Interviewer: The target is an HhH-GPD domain-containing protein from Emiliania huxleyi.

Target sequence: PKQEEGGCGSRHLVLDALVGTILSQNTTDVQSHRSFAALKQAFPTWEMVRTSPPAAIEAVIKSCGLAETKTARVQAILQLLHDERGECSLEHLREASDEAVKRVLGSYKGVGAKTISCVLMFCLKRFDFPVDTHVWKIALALNWVPKAATRDQTYEHLNAKVPDEIKYALHVLLVKHGK

Starting minibinder: QPPKLTIEEAKAMIEEAIRTGNLDMYLEGEAQLYLHEPDRQRESFYEVAKFLKQQADIKEAANQ

Predicted starting complex, target first:
Amino acid sequence: PKQEEGGCGSRHLVLDALVGTILSQNTTDVQSHRSFAALKQAFPTWEMVRTSPPAAIEAVIKSCGLAETKTARVQAILQLLHDERGECSLEHLREASDEAVKRVLGSYKGVGAKTISCVLMFCLKRFDFPVDTHVWKIALALNWVPKAATRDQTYEHLNAKVPDEIKYALHVLLVKHGK
Amino acid sequence: QPPKLTIEEAKAMIEEAIRTGNLDMYLEGEAQLYLHEPDRQRESFYEVAKFLKQQADIKEAANQ
């Protein structure tokens, strides 16, 4: 089996997927999976993570790098959820529109388009088409976008125009082949 | 800008690129075909995916 179960797509809870994706930033899949597993083992509930001293969280996720920054981001999200909804959960996003999901997740500091796209595609099974440098250069070469198009403009265009049924497969193939 | 190849020449370039696994040639052929048929962007997404999948399958089979 592929590593889909170890990333945001293998998590049953939306909050698990979001945190797992945050931990995966600037590190390897192996290191992020280890850090997430260690986090869940040491702190079985998100409420425990919210209320624990930052240093305790940082120590547990050290192997994924940027532990202080990642801890601060995670705990801030958990505190906002606690303050706004009375519980550390994002399960209500499963019924929300793609635009509502983007607005909620995008409001969290340190959560950008790449993280949001991962949660949408792999956890919520909503079709998105992320555009990195390799995808952008191929799109320019194929005239899929005008020569002046930026990476962000290319994302907006391709996300609108690539058929949902092939978004995941085409993205994976473009990234893999660009190696 | 005007196409440098006819539709038939672009298709022949694409066929050769598929046969040889030449990504740069494939991208050029598809880009030329697009200049003749600018409404084919949706088809281009499918054709590029098909090409890349075929090349990945050939590479996996060769590594058996």

All structures and outcomes here are computed predictions, not laboratory measurements.

What happens with arginine in place of the binder's Phe45?

Designer: It is predicted to destabilize the complex severely. Phe45, on the binder's third helix, nestles among the target's Trp144, Leu158, Lys161, Val162, Pro163 and Leu170. With arginine, no reliable binding arrangement emerges, probably because this largely nonpolar pocket cannot accommodate a charge. Phenylalanine stays.

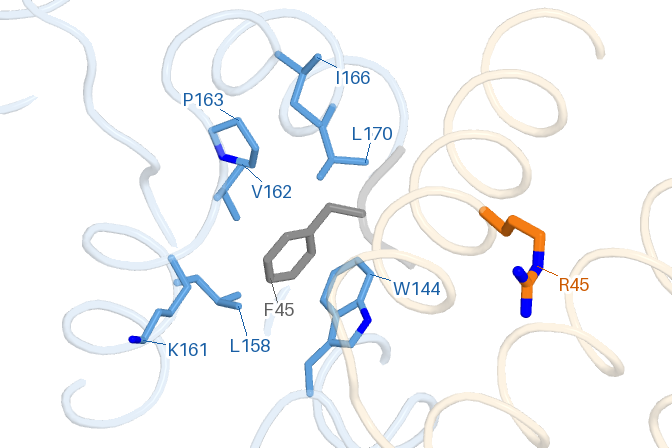
Arginine in place of Phe45, overlaid on the earlier pose near target Trp144, Leu158 and Leu170, with the old side chain gray, the new one orange and target residues blue. Throughout, dashed lines are the polar contacts of just the one model drawn; the discussion ignores those that don't recur across predictions.

Interviewer: And methionine in place of Glu30, on the second helix?

Designer: That ranks higher and becomes the working design. Either side chain only grazes the target's Leu142, though the binder's Leu35 now rests against target Asn143. Removing a charge beside a leucine may help, but such marginal contact explains little.

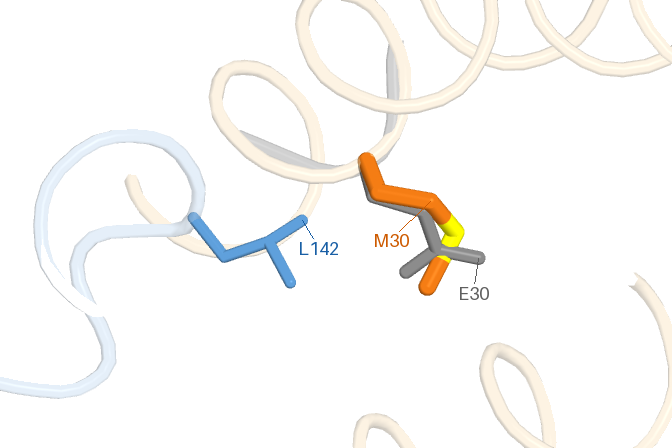
Methionine in place of Glu30, beside target Leu142.

Interviewer: What about tyrosine in place of that Met30, with asparagine in place of Ala56?

Designer: This is expected to be a much weaker binder, so both are dropped. Tyr30 is as distant a neighbor of target Leu142 as methionine is. Ala56 skims the target's Leu173 and Lys176, whereas asparagine leans on the former and hydrogen-bonds to the latter. Those added contacts don't account for the loss, and either mutation could be responsible.

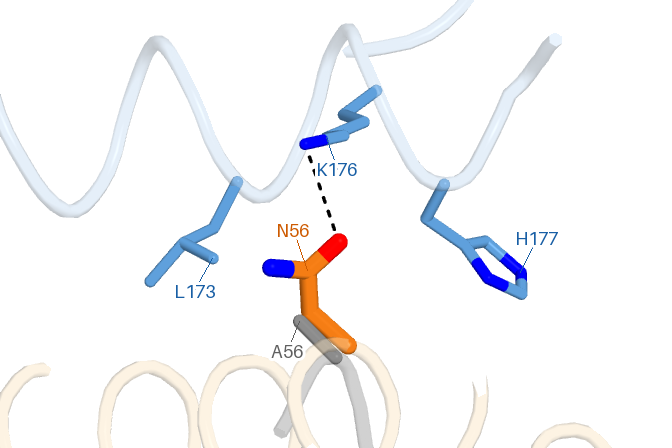
Asparagine in place of Ala56, with target Leu173, Lys176 and His177.

Interviewer: How does the design fare with valine in place of Ala31 and leucine in place of Tyr34?

Designer: It ranks lower, and neither is kept. Valine retains alanine's contact with target Leu142 but lacks its backbone hydrogen bond to Asn143. Leu34 gives up tyrosine's packing against Asn143, and the binder's Leu35 loses touch with it too. Loosening the hold on this target loop plausibly matters, though I can't separate the two mutations.

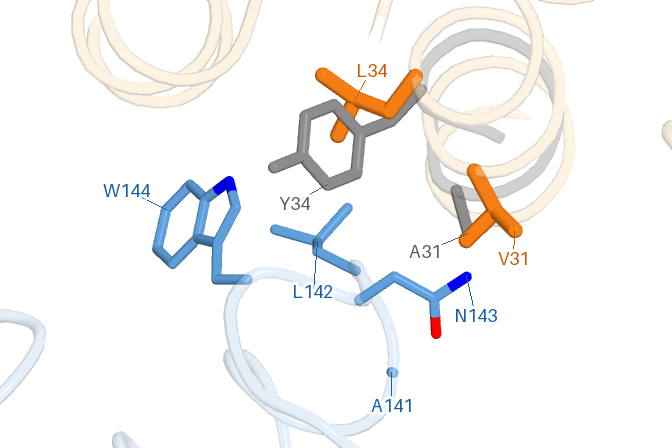
Valine in place of Ala31 and leucine in place of Tyr34, near target Leu142, Asn143 and Trp144.

Interviewer: Suppose we put isoleucine in place of Gln41 and glutamate in place of Ala56.

Designer: The pair is predicted to impair binding and is set aside. Gln41 hydrogen-bonds to the target's His157 and the backbone of Trp144. Isoleucine still lies against Trp144, but its hydrocarbon side chain can make neither bond. Salt bridges appear from binder Glu56 to target Lys176 and from binder Arg42 to target Glu165, yet they seem not to compensate, perhaps because exposed charges are already well served by water.

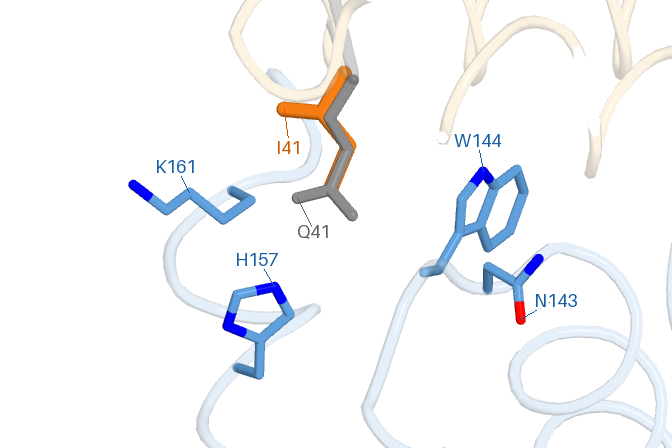
Isoleucine in place of Gln41, near target Trp144 and His157.

Interviewer: What does tyrosine in place of Arg42 do?

Designer: The design ranks far lower, so arginine remains. Both residues sit against the target's Pro163, but tyrosine offers no positive charge to nearby Glu165. On the binder's second helix, Ala31 and Leu35 also lose their contacts with target Asn143, suggesting that the disturbance spreads across the interface.

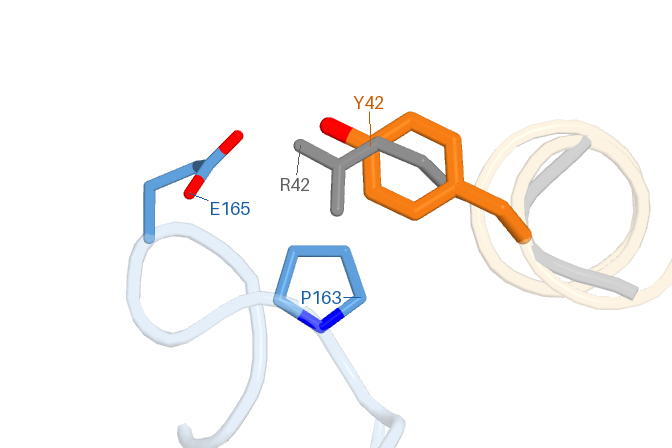
Tyrosine in place of Arg42, with target Pro163 and Glu165.

Interviewer: And asparagine in place of Tyr34, together with arginine in place of Phe45?

Designer: Binding is predicted to be badly impaired, and both are discarded. Tyr34's contact with target Asn143 and Phe45's pocket give way to no dependable pose. Arg45 does similar harm alone, so this tells us little about Asn34.

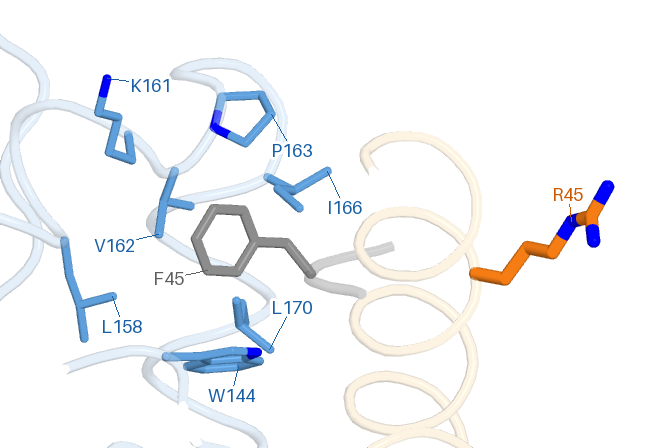
Arginine in place of Phe45, overlaid on the earlier pose among target Trp144, Val162, Pro163 and Leu170.

Interviewer: What about arginine in place of Val48?

Designer: We expect a far weaker binder, and valine stays. Val48, about a helical turn beyond Phe45, fits against the target's Leu142 and Trp144. With arginine the binder adopts a different pose, where that residue finds no lasting partner. A long, charged side chain probably fits poorly between these nonpolar surfaces.

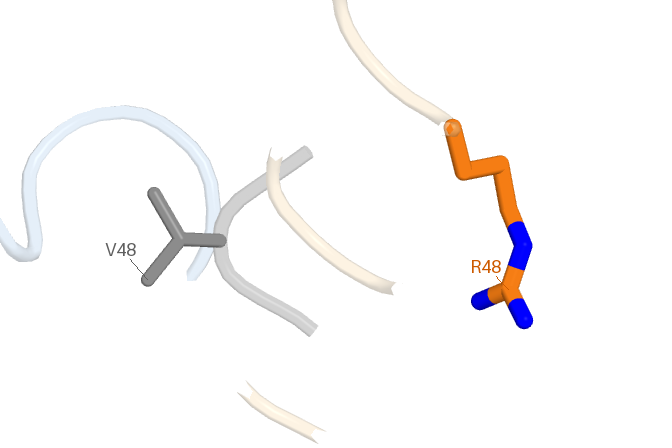
Arginine in place of Val48, with the old binder overlaid on the new pose and no target residue near enough to draw.

Interviewer: How about glutamine in place of Leu23 and tryptophan in place of Val48?

Designer: Together they are predicted to destabilize the complex greatly, so neither is adopted. In the working design, Leu23 touches target His177 and Val48 meets Leu142 and Trp144, but this variant has no trustworthy pose. Tryptophan may be too bulky for the space valine fills, although Gln23 could contribute.

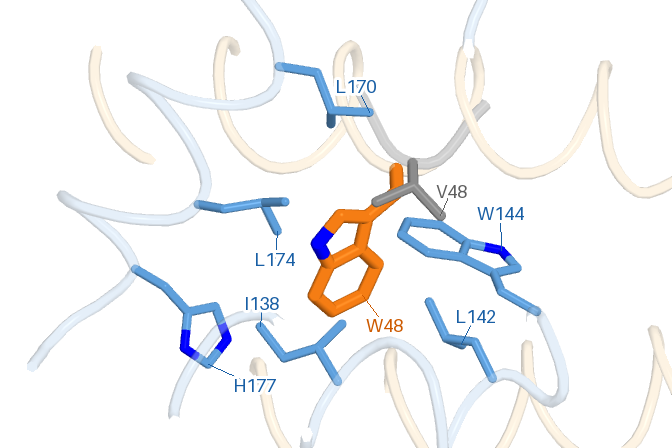
Tryptophan in place of Val48, near target Leu142, Trp144 and Leu174.

Interviewer: What comes of proline in place of Leu23 and serine in place of Tyr34?

Designer: They are predicted to improve binding, and both join Met30 in the working design. Proline preserves the contact with target His177. Where tyrosine simply rests on target Asn143, serine hydrogen-bonds to it and to the backbone of Leu142. A small hydroxyl plausibly suits this loop's polar groups, though the credit belongs to the pair.

The packing shifts as well. The binder's Leu27 gains target His177 and its Ala49 gains Leu170, while its Ala31 and Val48 leave Leu142 and its Leu35 leaves Asn143.

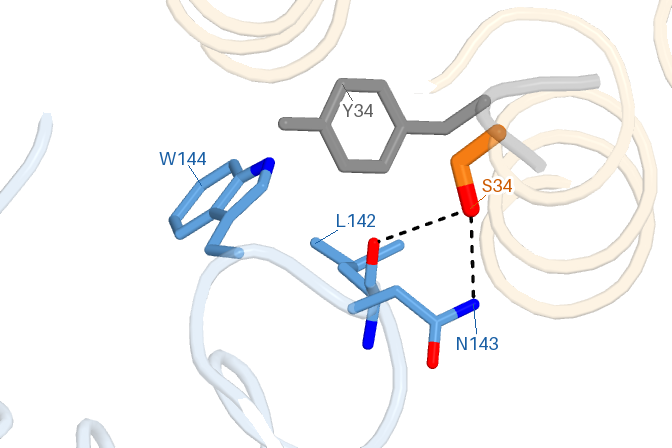
Serine in place of Tyr34, with target Leu142, Asn143 and Trp144.

Interviewer: And proline in place of Gln41?

Designer: That ranks much lower, and glutamine is retained. Proline loses the hydrogen bonds to target Trp144 and His157, merely brushing Asn143 and Trp144. The second helix also rearranges its contacts: binder Asp24 bonds to target His177, but binder Leu27 slips off Leu142. As with isoleucine, the missing bonds are a likely cause, and proline may additionally strain the helix.

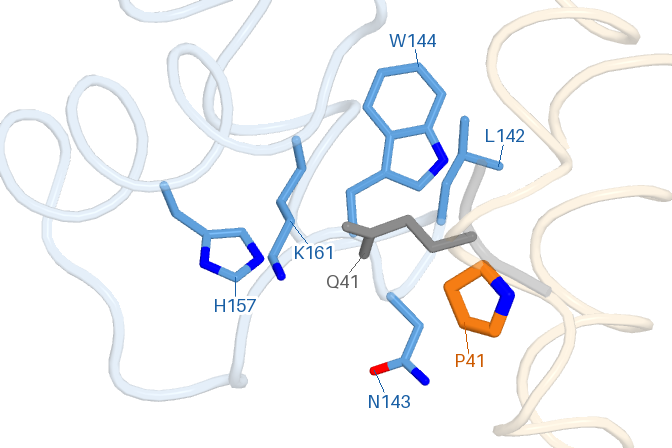
Proline in place of Gln41, near target Asn143, Trp144 and His157.

Interviewer: What if proline in place of Gln41 comes with tryptophan in place of Phe45?

Designer: The result is expected to be a much weaker binder and is not carried forward. No convincing pose remains to supply Gln41's hydrogen bonds or fill Phe45's pocket. The larger ring may crowd that pocket, but proline is already damaging alone, so tryptophan's share is uncertain.

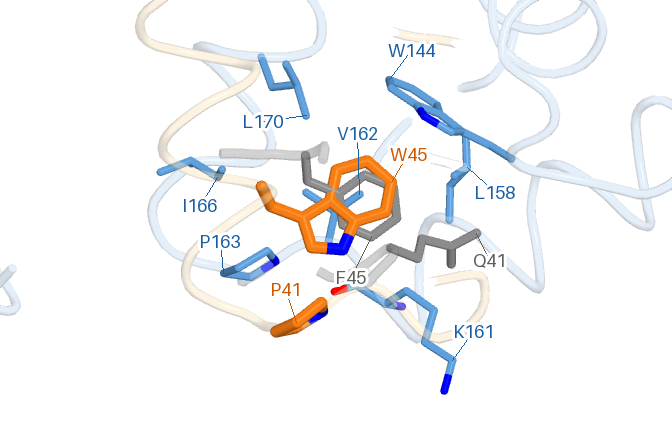
Tryptophan in place of Phe45 and proline in place of Gln41, with target Trp144, Leu158 and Leu170.

Interviewer: How does glutamine in place of Leu52 fare?

Designer: It is predicted to impair binding sharply, so leucine stays. From the third helix, Leu52 covers the target's Leu173, Leu174 and His177. Glutamine adds a hydrogen bond to His177 but abandons Leu174, while binder Leu27 and Ala49 lose target His177 and Leu170, respectively. The polar bond appears to be a poor trade for hydrophobic packing.

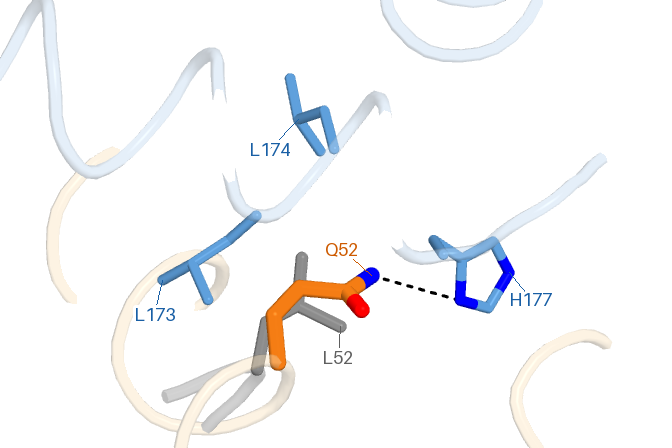
Glutamine in place of Leu52, with target Leu173, Leu174 and His177.

Interviewer: What about tryptophan in place of Leu27 and histidine in place of Ser44?

Designer: These are predicted to stabilize the complex, and the working design takes both. Leu27 contacts the target's Leu142 and His177. Tryptophan keeps those, extends to Ile138 and hydrogen-bonds to His177. His44, by contrast, loses serine's hydrogen bond to target Trp144 and hardly reaches it.

Among other shifts, binder Ala31 and Leu35 regain target Leu142 and Asn143, Pro23 leaves target His177, and Ser34 trades its bond to Asn143 for packing. The broad ring of Trp27 looks like the source of the gain, but it is never tried alone.

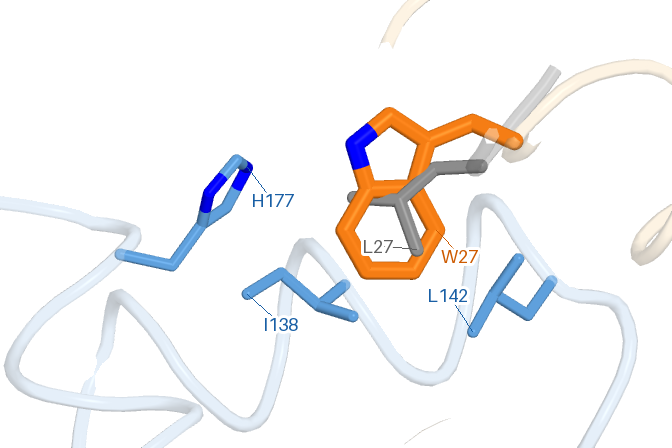
Tryptophan in place of Leu27, with target Ile138, Leu142 and His177.

Interviewer: And leucine in place of Ala49?

Designer: The design ranks about the same, so alanine remains. Ala49 only skirts the target's Leu170 and Leu173, whereas leucine settles against Ile166, Ala169 and Leu170. There is evidently room, but the extra contact brings no clear predicted benefit.

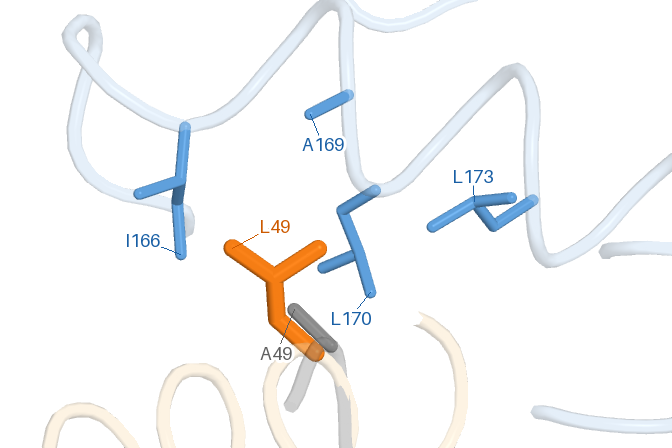
Leucine in place of Ala49, near target Ile166, Ala169 and Leu170.

Interviewer: What happens with phenylalanine in place of Tyr46 and serine in place of Ala49?

Designer: Predicted binding is essentially unchanged, and the working design stands. Phenylalanine keeps tyrosine's packing on the target's Pro163 and Ile166, and touches Glu165 without hydrogen-bonding to it. Serine, like alanine, makes little contact with Leu170 and Leu173. The ring at binder position 46 seems to do the job without its hydroxyl.

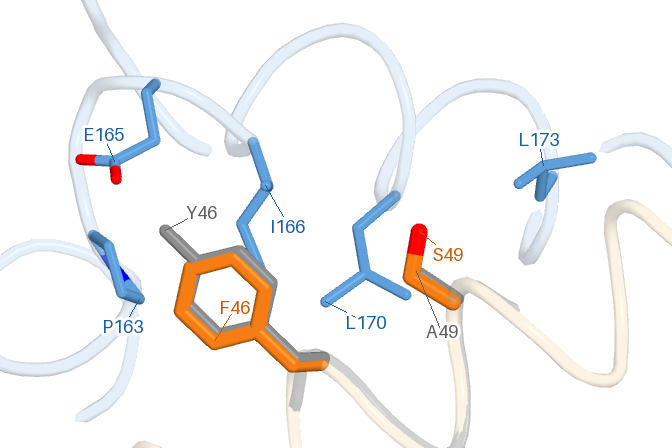
Phenylalanine in place of Tyr46 and serine in place of Ala49, near target Pro163, Glu165, Ile166 and Leu170.

Interviewer: Which design is best overall?

Designer: The one carrying Pro23, Trp27, Met30, Ser34 and His44. It ranks far higher than the starting design, with a confidently predicted interface.

Its sequence is: QPPKLTIEEAKAMIEEAIRTGNPDMYWEGMAQLSLHEPDRQREHFYEVAKFLKQQADIKEAANQ

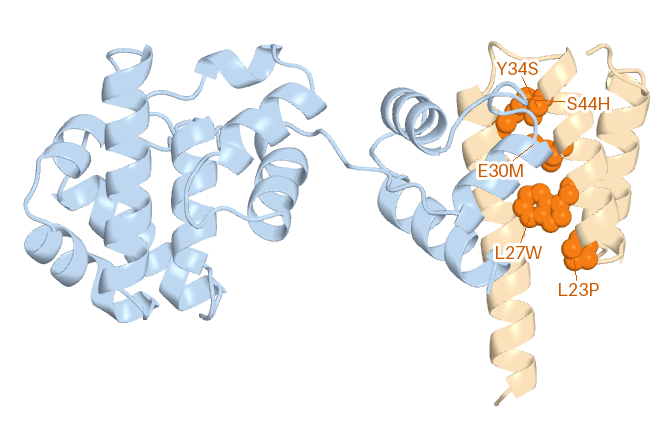
The whole final complex, with the target pale blue, the binder pale orange and side chains that differ from the start as orange spheres.

Interviewer: So what does this target want from a binder?

Designer: The predictions favor a nonpolar core on the binder's third helix: Phe45 in the pocket between target Trp144 and Leu170, compact Val48 against Trp144, and Leu52 over Leu173 and Leu174. Beside it, they favor binder Gln41, hydrogen-bonded to target Trp144 and His157, and Arg42, facing Glu165.

On the second helix, the favored designs have a large aromatic at position 27 spanning target Ile138, Leu142 and His177, uncharged methionine at 30, and small Ala31 and Ser34 bonding to the target around Asn143. Of these, only Met30 shows a gain in isolation. Binder position 49 appears tolerant, and 46 accepts either aromatic tried.

The predictions argue against charge at binder positions 45 and 48, a polar residue at 52, and losing the hydrogen bonds at 41. Extra bulk at 45 or 48 is suspect, and new polar contacts at 56 don't rescue the designs that carry them.